Side-chain swaps in a minibinder against a Bdellovibrionales ferredoxin-type protein

The target is a 2Fe-2S ferredoxin-type domain-containing protein from unclassified Bdellovibrionales.

Target sequence: MPDKLHKIKILPLNKEIWIDEITDVREALLKEGIKLKSICGGYSQCGMCKVKIIEGKEFISEIKFLEKGLLGNVFHITKERLSCQLYIKGDITIEIPNN

Starting binder: QSNAYWWRRAAEALRSDSPAERVRIFLELAEENRGNPGQAEAARILAGASPAEQTRILRENVANWGEEDVREAPPGERRDFRRGLDELRRVANN

This is the structural model for those sequences.
Amino acid sequence: MPDKLHKIKILPLNKEIWIDEITDVREALLKEGIKLKSICGGYSQCGMCKVKIIEGKEFISEIKFLEKGLLGNVFHITKERLSCQLYIKGDITIEIPNN
Amino acid sequence: QSNAYWWRRAAEALRSDSPAERVRIFLELAEENRGNPGQAEAARILAGASPAEQTRILRENVANWGEEDVREAPPGERRDFRRGLDELRRVANN
Repeated sequence: MPDKLHKIKILPLNKEIWIDEITDVREALLKEGIKLKSICGGYSQCGMCKVKIIEGKEFISEIKFLEKGLLGNVFHITKERLSCQLYIKGDITIEIPNN
Repeated sequence: QSNAYWWRRAAEALRSDSPAERVRIFLELAEENRGNPGQAEAARILAGASPAEQTRILRENVANWGEEDVREAPPGERRDFRRGLDELRRVANN
């Protein structure tokens, strides 16, 4: 069964996409043809998959130490998550880096 | 700069009762961390915030880090990580 689908509103594009609870946000964005700017030029060096959580923080997956380490000690101040580690169980709004 | 360094500098800023001194320290911190966009951005956010908001934001920041995170830090860096986190936590919660 699919499967509850949840809405992601994507700023600044003002695009909405739908995702199930088992697909990470990065994969959903790529499937919709939305590119994230590469900061490091490589996979998993993942400043390049960062998104900011604008609304719906109560619906996002728990952050684990490895992701905290990659984002750094201030991720809560900048409201950042790595989209490849991000799963949702309700509607959210995110902001992607400009490009 | 290290996570511990960033936290210790933020604690230094909060110890000052001078809003201008706090802003100076946060702007220096942003410049020192040009190579870490997140740390630089966070420092700039704090530089632009009121003194009450600076304290609130940093209190929330340290609340996102717990003992399990200290245990996951690299063995050679665990002490500095804990000390930086605890130093800021102490100052922000006063």

All structures and binding outcomes here are computed predictions, not experimental measurements.

1. The first trial is Asn3Gln + Trp65Tyr. Both original residues touch and hydrogen-bond to target Asn73, and Trp65, in a binder loop, also lies against target Lys68 and Phe75. The pair is predicted to be advantageous and becomes the baseline. Binder Tyr65 keeps the same neighbours but bonds to the backbone of target Gly72 instead, while Gln3 adds a bond to the target's Asn73 backbone. A better fit to this stretch of main chain may explain the gain, though neither swap can be credited alone.

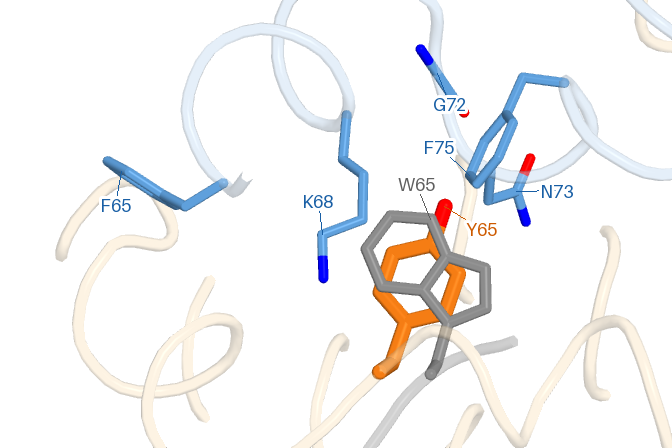
Trp65Tyr, with the old side chain in gray, the new one in orange, and target Phe65, Lys68, Gly72, Asn73 and Phe75 in blue. Only one of the repeated predictions is pictured each time, with dashes for its possible hydrogen bonds; a bond that most other predictions lack is treated as absent in the text.

2. Ala42Met + Tyr65Ile changes that tyrosine along with a helix 3 alanine that rests against target Val74 and Ile77. The prediction is severely damaging. No reliable placement of the binder emerges, so there are no new contacts to read. Methionine may crowd a tight spot, or branched isoleucine may be a poor substitute for a flat ring.

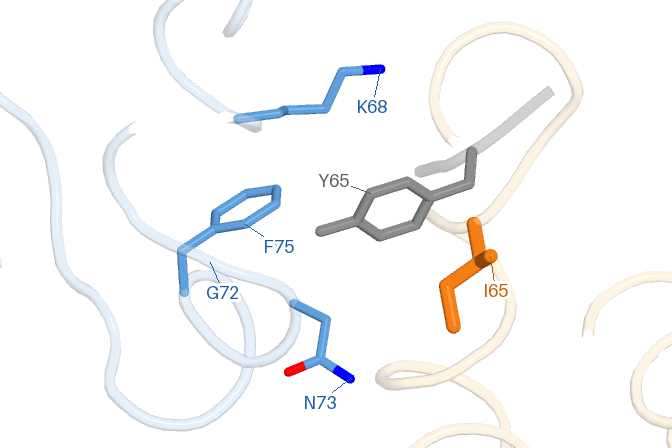
Tyr65Ile, laid onto the earlier pose beside target Lys68, Gly72, Asn73 and Phe75.

3. Tyr65Gln alters only the binder ring that meets target Lys68, Asn73 and Phe75. It too is predicted to be severely damaging, and the binding geometry is again uncertain. Glutamine can still donate a hydrogen bond, so the broad aromatic surface is probably what is missed.

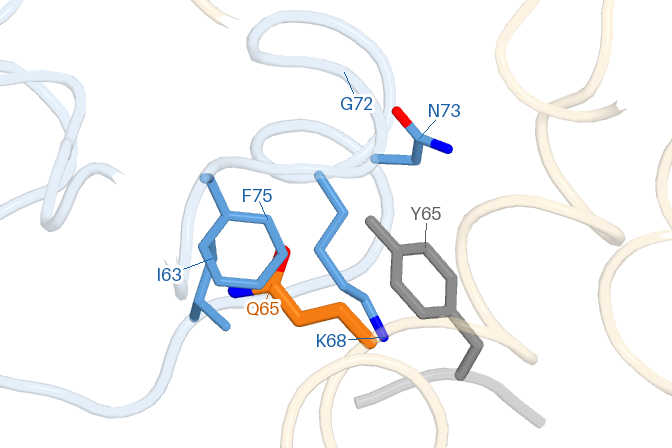
Tyr65Gln, overlaid on the earlier pose near target Lys68, Gly72, Asn73 and Phe75.

4. Gln3Met + Glu72Phe replaces the glutamine bonded to target Asn73 and a helix 5 glutamate touching target Phe65. This comes out as damaging in the model. Binder Met3 touches target Gly72 and Asn73 but loses the side-chain hydrogen bond, and binder Phe72 finds no new partner. The added hydrophobic surface apparently fails to repay the loss of the polar groups.

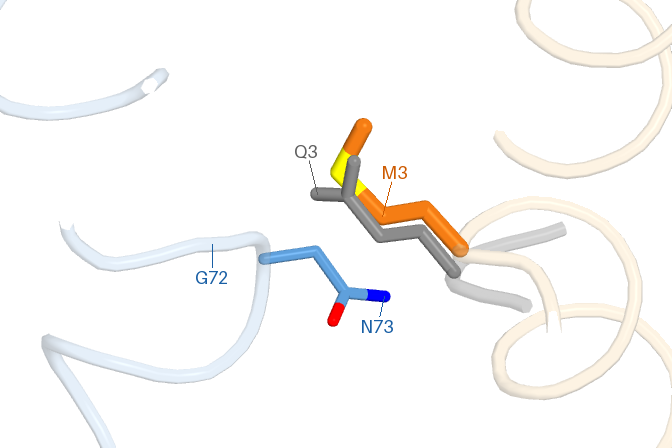
Gln3Met beside target Gly72 and Asn73.

5. Next comes Glu41Gln + Glu68Trp. Binder Glu41 forms a salt bridge with target Lys52, touches Thr78 and sits near Glu80, whereas binder Glu68 only grazes target Phe65. The predicted effect is damaging. The tryptophan spreads over target Ile63, Lys64, Phe65 and Lys68, but the glutamine holds no lasting contact and the binder shifts. Either the lost salt bridge or the repositioning could outweigh the new packing.

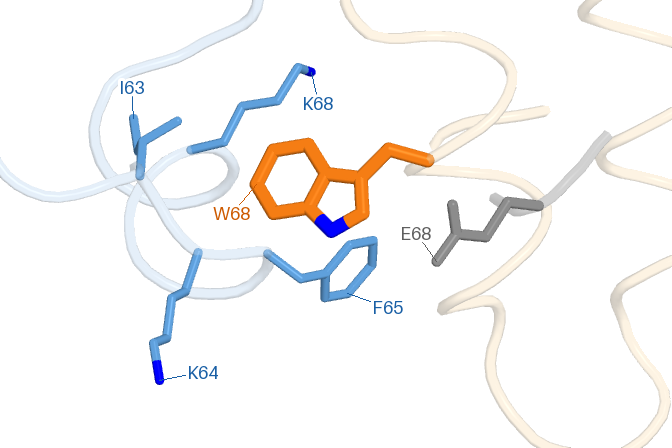
Glu68Trp with target Ile63, Lys64, Phe65 and Lys68, the old binder laid onto the new pose.

6. Asp69Ala removes the helix 5 carboxylate that pairs with target Lys68. This single swap is predicted to be severely damaging. The binder moves, its new alanine meets target Asn73, and its Gln3 rearranges its hydrogen bonds. The salt bridge probably helps hold the interface in register.

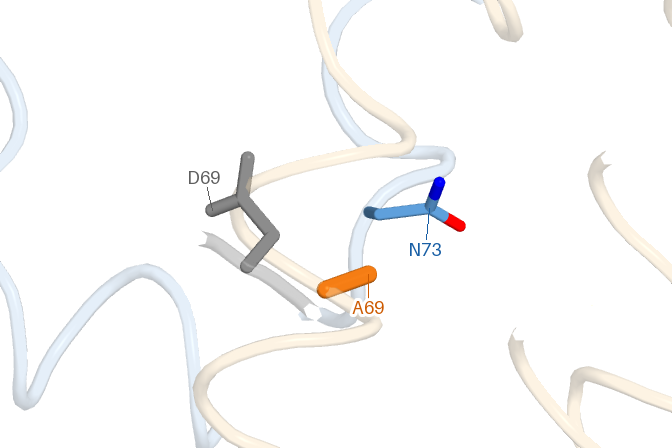
Asp69Ala near target Asn73, with the old binder superposed on the new pose.

7. Glu41Leu + Tyr65Arg exchanges the acid paired with target Lys52 and the ring lying against target Lys68. The computed outcome is severely damaging, with no trustworthy pose. Losing the ring could suffice, as in trial 3, and a positive charge near the target's lysine or the missing salt bridge may add to the cost.

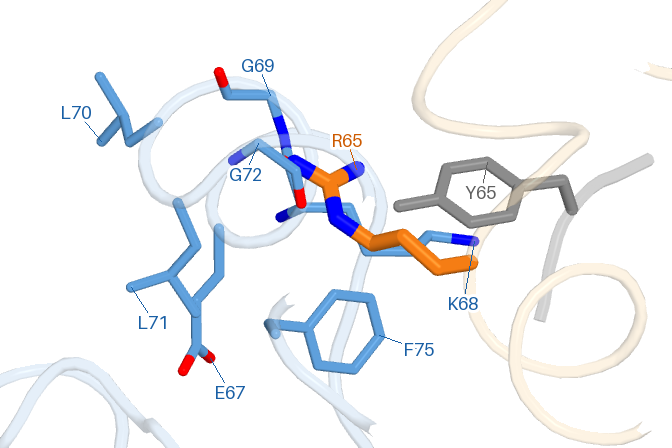
Tyr65Arg, placed on the earlier pose alongside target Glu67 through Gly72 and Phe75.

8. Trp7Met replaces a helix 1 tryptophan that leans on target Asn73. The swap is predicted to be advantageous and joins the baseline. Methionine hardly reaches that asparagine, and the binder resettles: its Trp6 now contacts target Asn73, while its Gln3 bonds to the Asn73 side chain and touches target Phe65. Removing bulk seems to let the neighbours find a better arrangement.

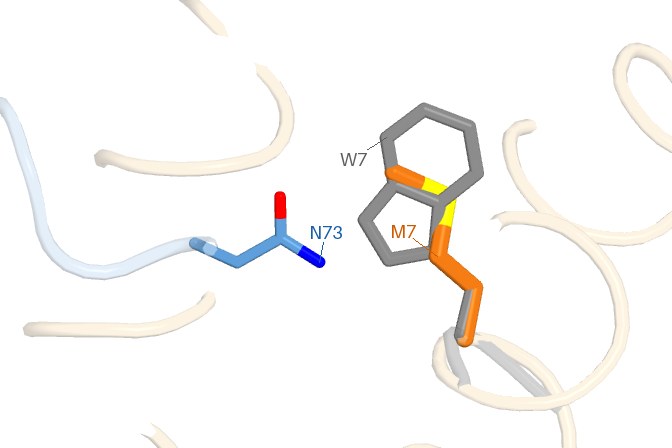
Trp7Met next to target Asn73, with the old binder laid onto the new pose.

9. Arg34Ala trims a binder loop residue with no persistent target contact. It is tolerated, leaving predicted binding essentially unchanged, and is not carried forward. The alanine makes no steady contact either. Binder Asn64 loses its hydrogen bond to target His76, which suggests that this bond matters little.

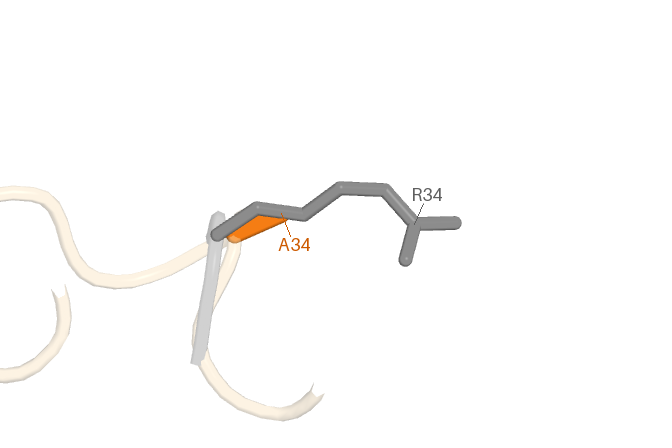
Arg34Ala, with no target residue close enough to be drawn.

10. Glu60Arg reverses the charge of a helix 4 residue lying against target His76. Severely damaging is the prediction. Arginine still touches the histidine, but binder Gln3 and Gln39 lose hydrogen bonds to target Asn73. A long cation may be unwelcome with target Lys79 nearby, although the contacts do not establish repulsion.

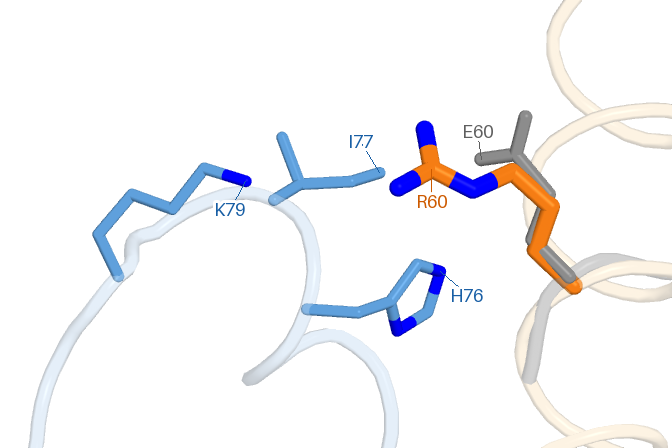
Glu60Arg with target His76, Ile77 and Lys79.

11. Asn33Phe + Ala42Ser + Asn64Leu spans three binder helices. Asn33 has no stable partner, Ala42 now touches target Gly72, Asn73 and Val74, and Asn64 meets target Phe75 and bonds to His76. Together the swaps are predicted to be advantageous, and all enter the baseline. Binder Ser42 gains a hydrogen bond to the target's Asn73 backbone, and binder Leu64 covers target Phe75 and His76 while keeping the main-chain bond to Lys68. The new phenylalanine stays unengaged, so the small hydroxyl and the nonpolar leucine are the likelier contributors, though neither is isolated.

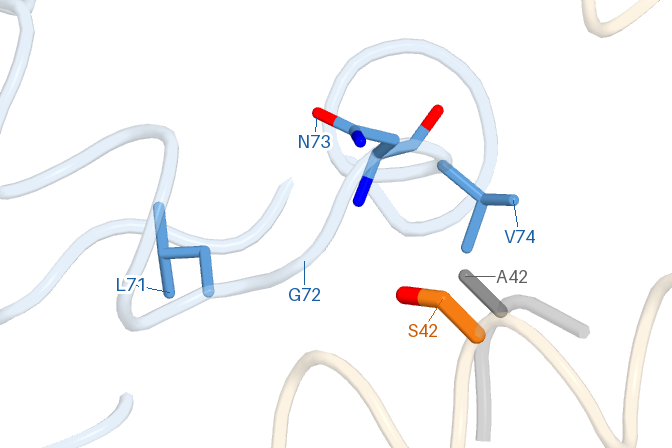
Ala42Ser beside target Leu71, Gly72, Asn73 and Val74.

12. Gln39His + Leu64Met + Ala73Met changes that leucine, a glutamine bonded to the target's Asn73 backbone, and a loop alanine touching target Phe65. The set is modelled as severely damaging. Both methionines keep their predecessors' partners, but the histidine only brushes the target, and binder Asn36 loses its bond to the backbone of target Gly69. The missing hydrogen bonds are a plausible cause.

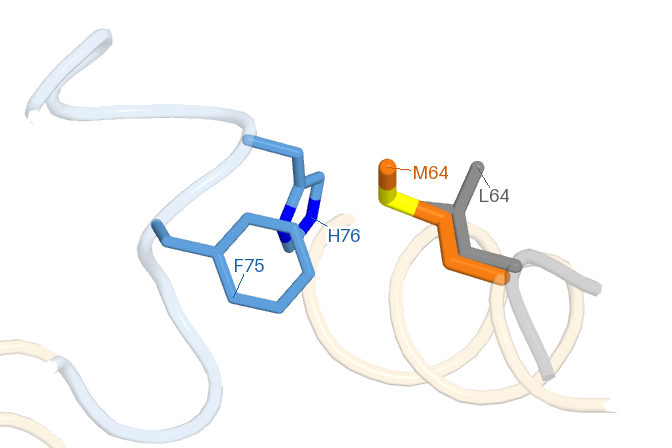
Leu64Met against target Phe75 and His76.

13. In Pro37Ile + Leu64Ile + Glu72Asp, the original proline has no regular contact and the leucine covers target Phe75 and His76. The glutamate now touches target Lys64 and Phe65 and bonds to the latter's backbone. This trial is predicted to be severely damaging. Binder Ile37 reaches target Met48, but Ile64 loses the histidine and Asp72 loses the backbone bond. Early branching at position 64 and a shorter acid at 72 may both sacrifice reach.

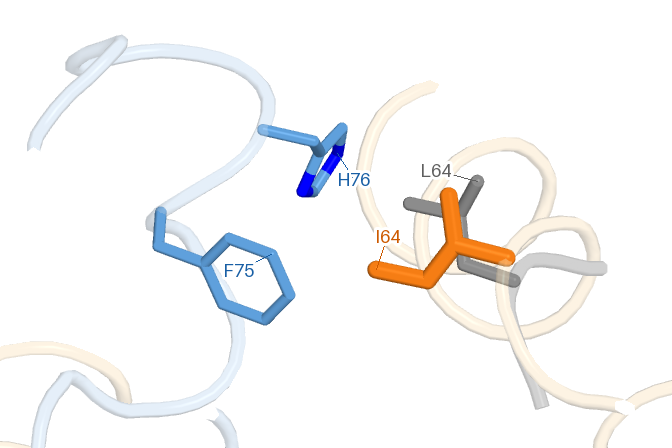
Leu64Ile with target Phe75 and His76.

14. Leu64Phe + Glu68Asp varies the same leucine and a glutamate that pairs with target Lys64 while sitting near target Glu62. The pair is predicted to be tolerated, with no real change, so the baseline stays. Phenylalanine retains both target Phe75 and His76, whereas aspartate loses the salt bridge. That bridge may be dispensable, unless the larger ring compensates.

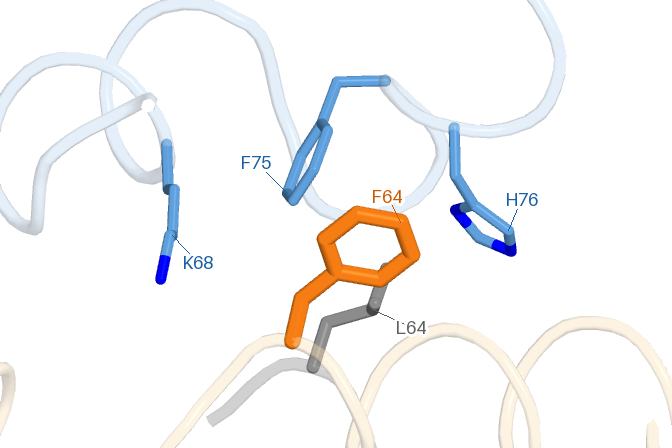
Leu64Phe near target Lys68, Phe75 and His76.

15. Met7Phe + Ser42Ala + Tyr65Trp alters binder residues around target Asn73: the methionine skims it, the serine bonds to its backbone, and the tyrosine now bonds to its side chain. Predicted binding stays about level, so the swaps are tolerated but not kept. Both bonds disappear, yet binder Trp65 packs against target Phe65 and Lys68, and binder Gln39 gains a bond to target Asn73. These gains may offset the losses.

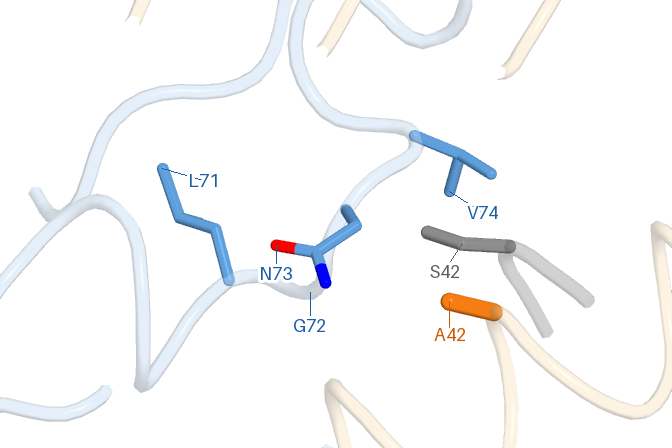
Ser42Ala beside target Leu71, Gly72, Asn73 and Val74.

16. Gln3Tyr + Glu60Asp + Glu72Tyr replaces the glutamine touching target Phe65 and Asn73, the acid against target His76, and the acid bonded to the target's Phe65 backbone. The model finds this severely damaging. Binder Tyr3 keeps its partners, but Asp60 scarcely reaches the histidine, and Tyr72 loses both the backbone bond and target Lys64. The likeliest cost lies in giving up the glutamates.

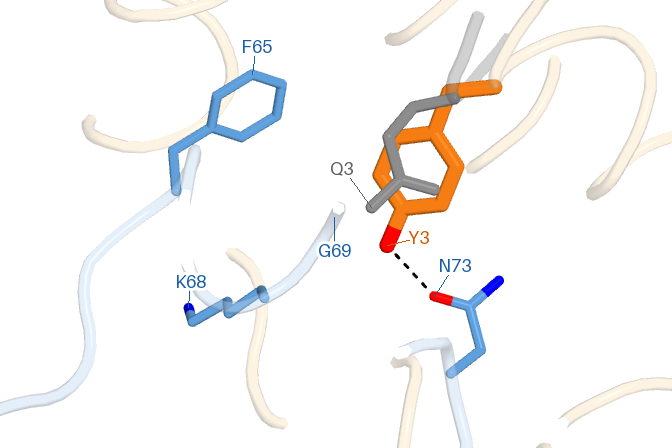
Gln3Tyr with target Phe65, Lys68, Gly69 and Asn73.

The best design overall is the baseline from trial 11, which is predicted to bind far better than the start. It carries Asn3Gln + Trp7Met + Asn33Phe + Ala42Ser + Asn64Leu + Trp65Tyr.

Final binder: QSQAYWMRRAAEALRSDSPAERVRIFLELAEEFRGNPGQAESARILAGASPAEQTRILRENVALYGEEDVREAPPGERRDFRRGLDELRRVANN

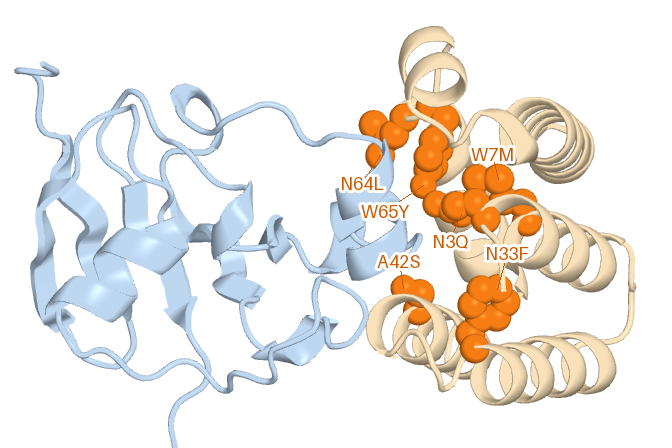
The whole final complex, with the target in pale blue, the binder in pale orange and the side chains that differ from the start as orange spheres.

The predictions favor a binder that surrounds the target's Gly72 to Val74 loop with hydrogen-bonding groups, here Gln3, Gln39, Ser42, Asn61 and Tyr65, all directed at target Asn73. On the binder, position 65 wants an aromatic ring, either tyrosine or tryptophan. Position 42 does well with serine or alanine, and position 7 does better with methionine than tryptophan. Leucine or phenylalanine at binder position 64 suits target Phe75 and His76.

Acids complete the favored interface. Single swaps support binder Asp69 opposite target Lys68 and binder Glu60 against target His76, while the case for binder Glu41 and Glu72 rests on combined swaps. The predictions argue against a nonaromatic residue at 65, removing the charge at 69 or reversing it at 60. Less directly, they discourage shortening the glutamates at 60 and 72 or trading hydrogen bonds to the target's backbone for bulk.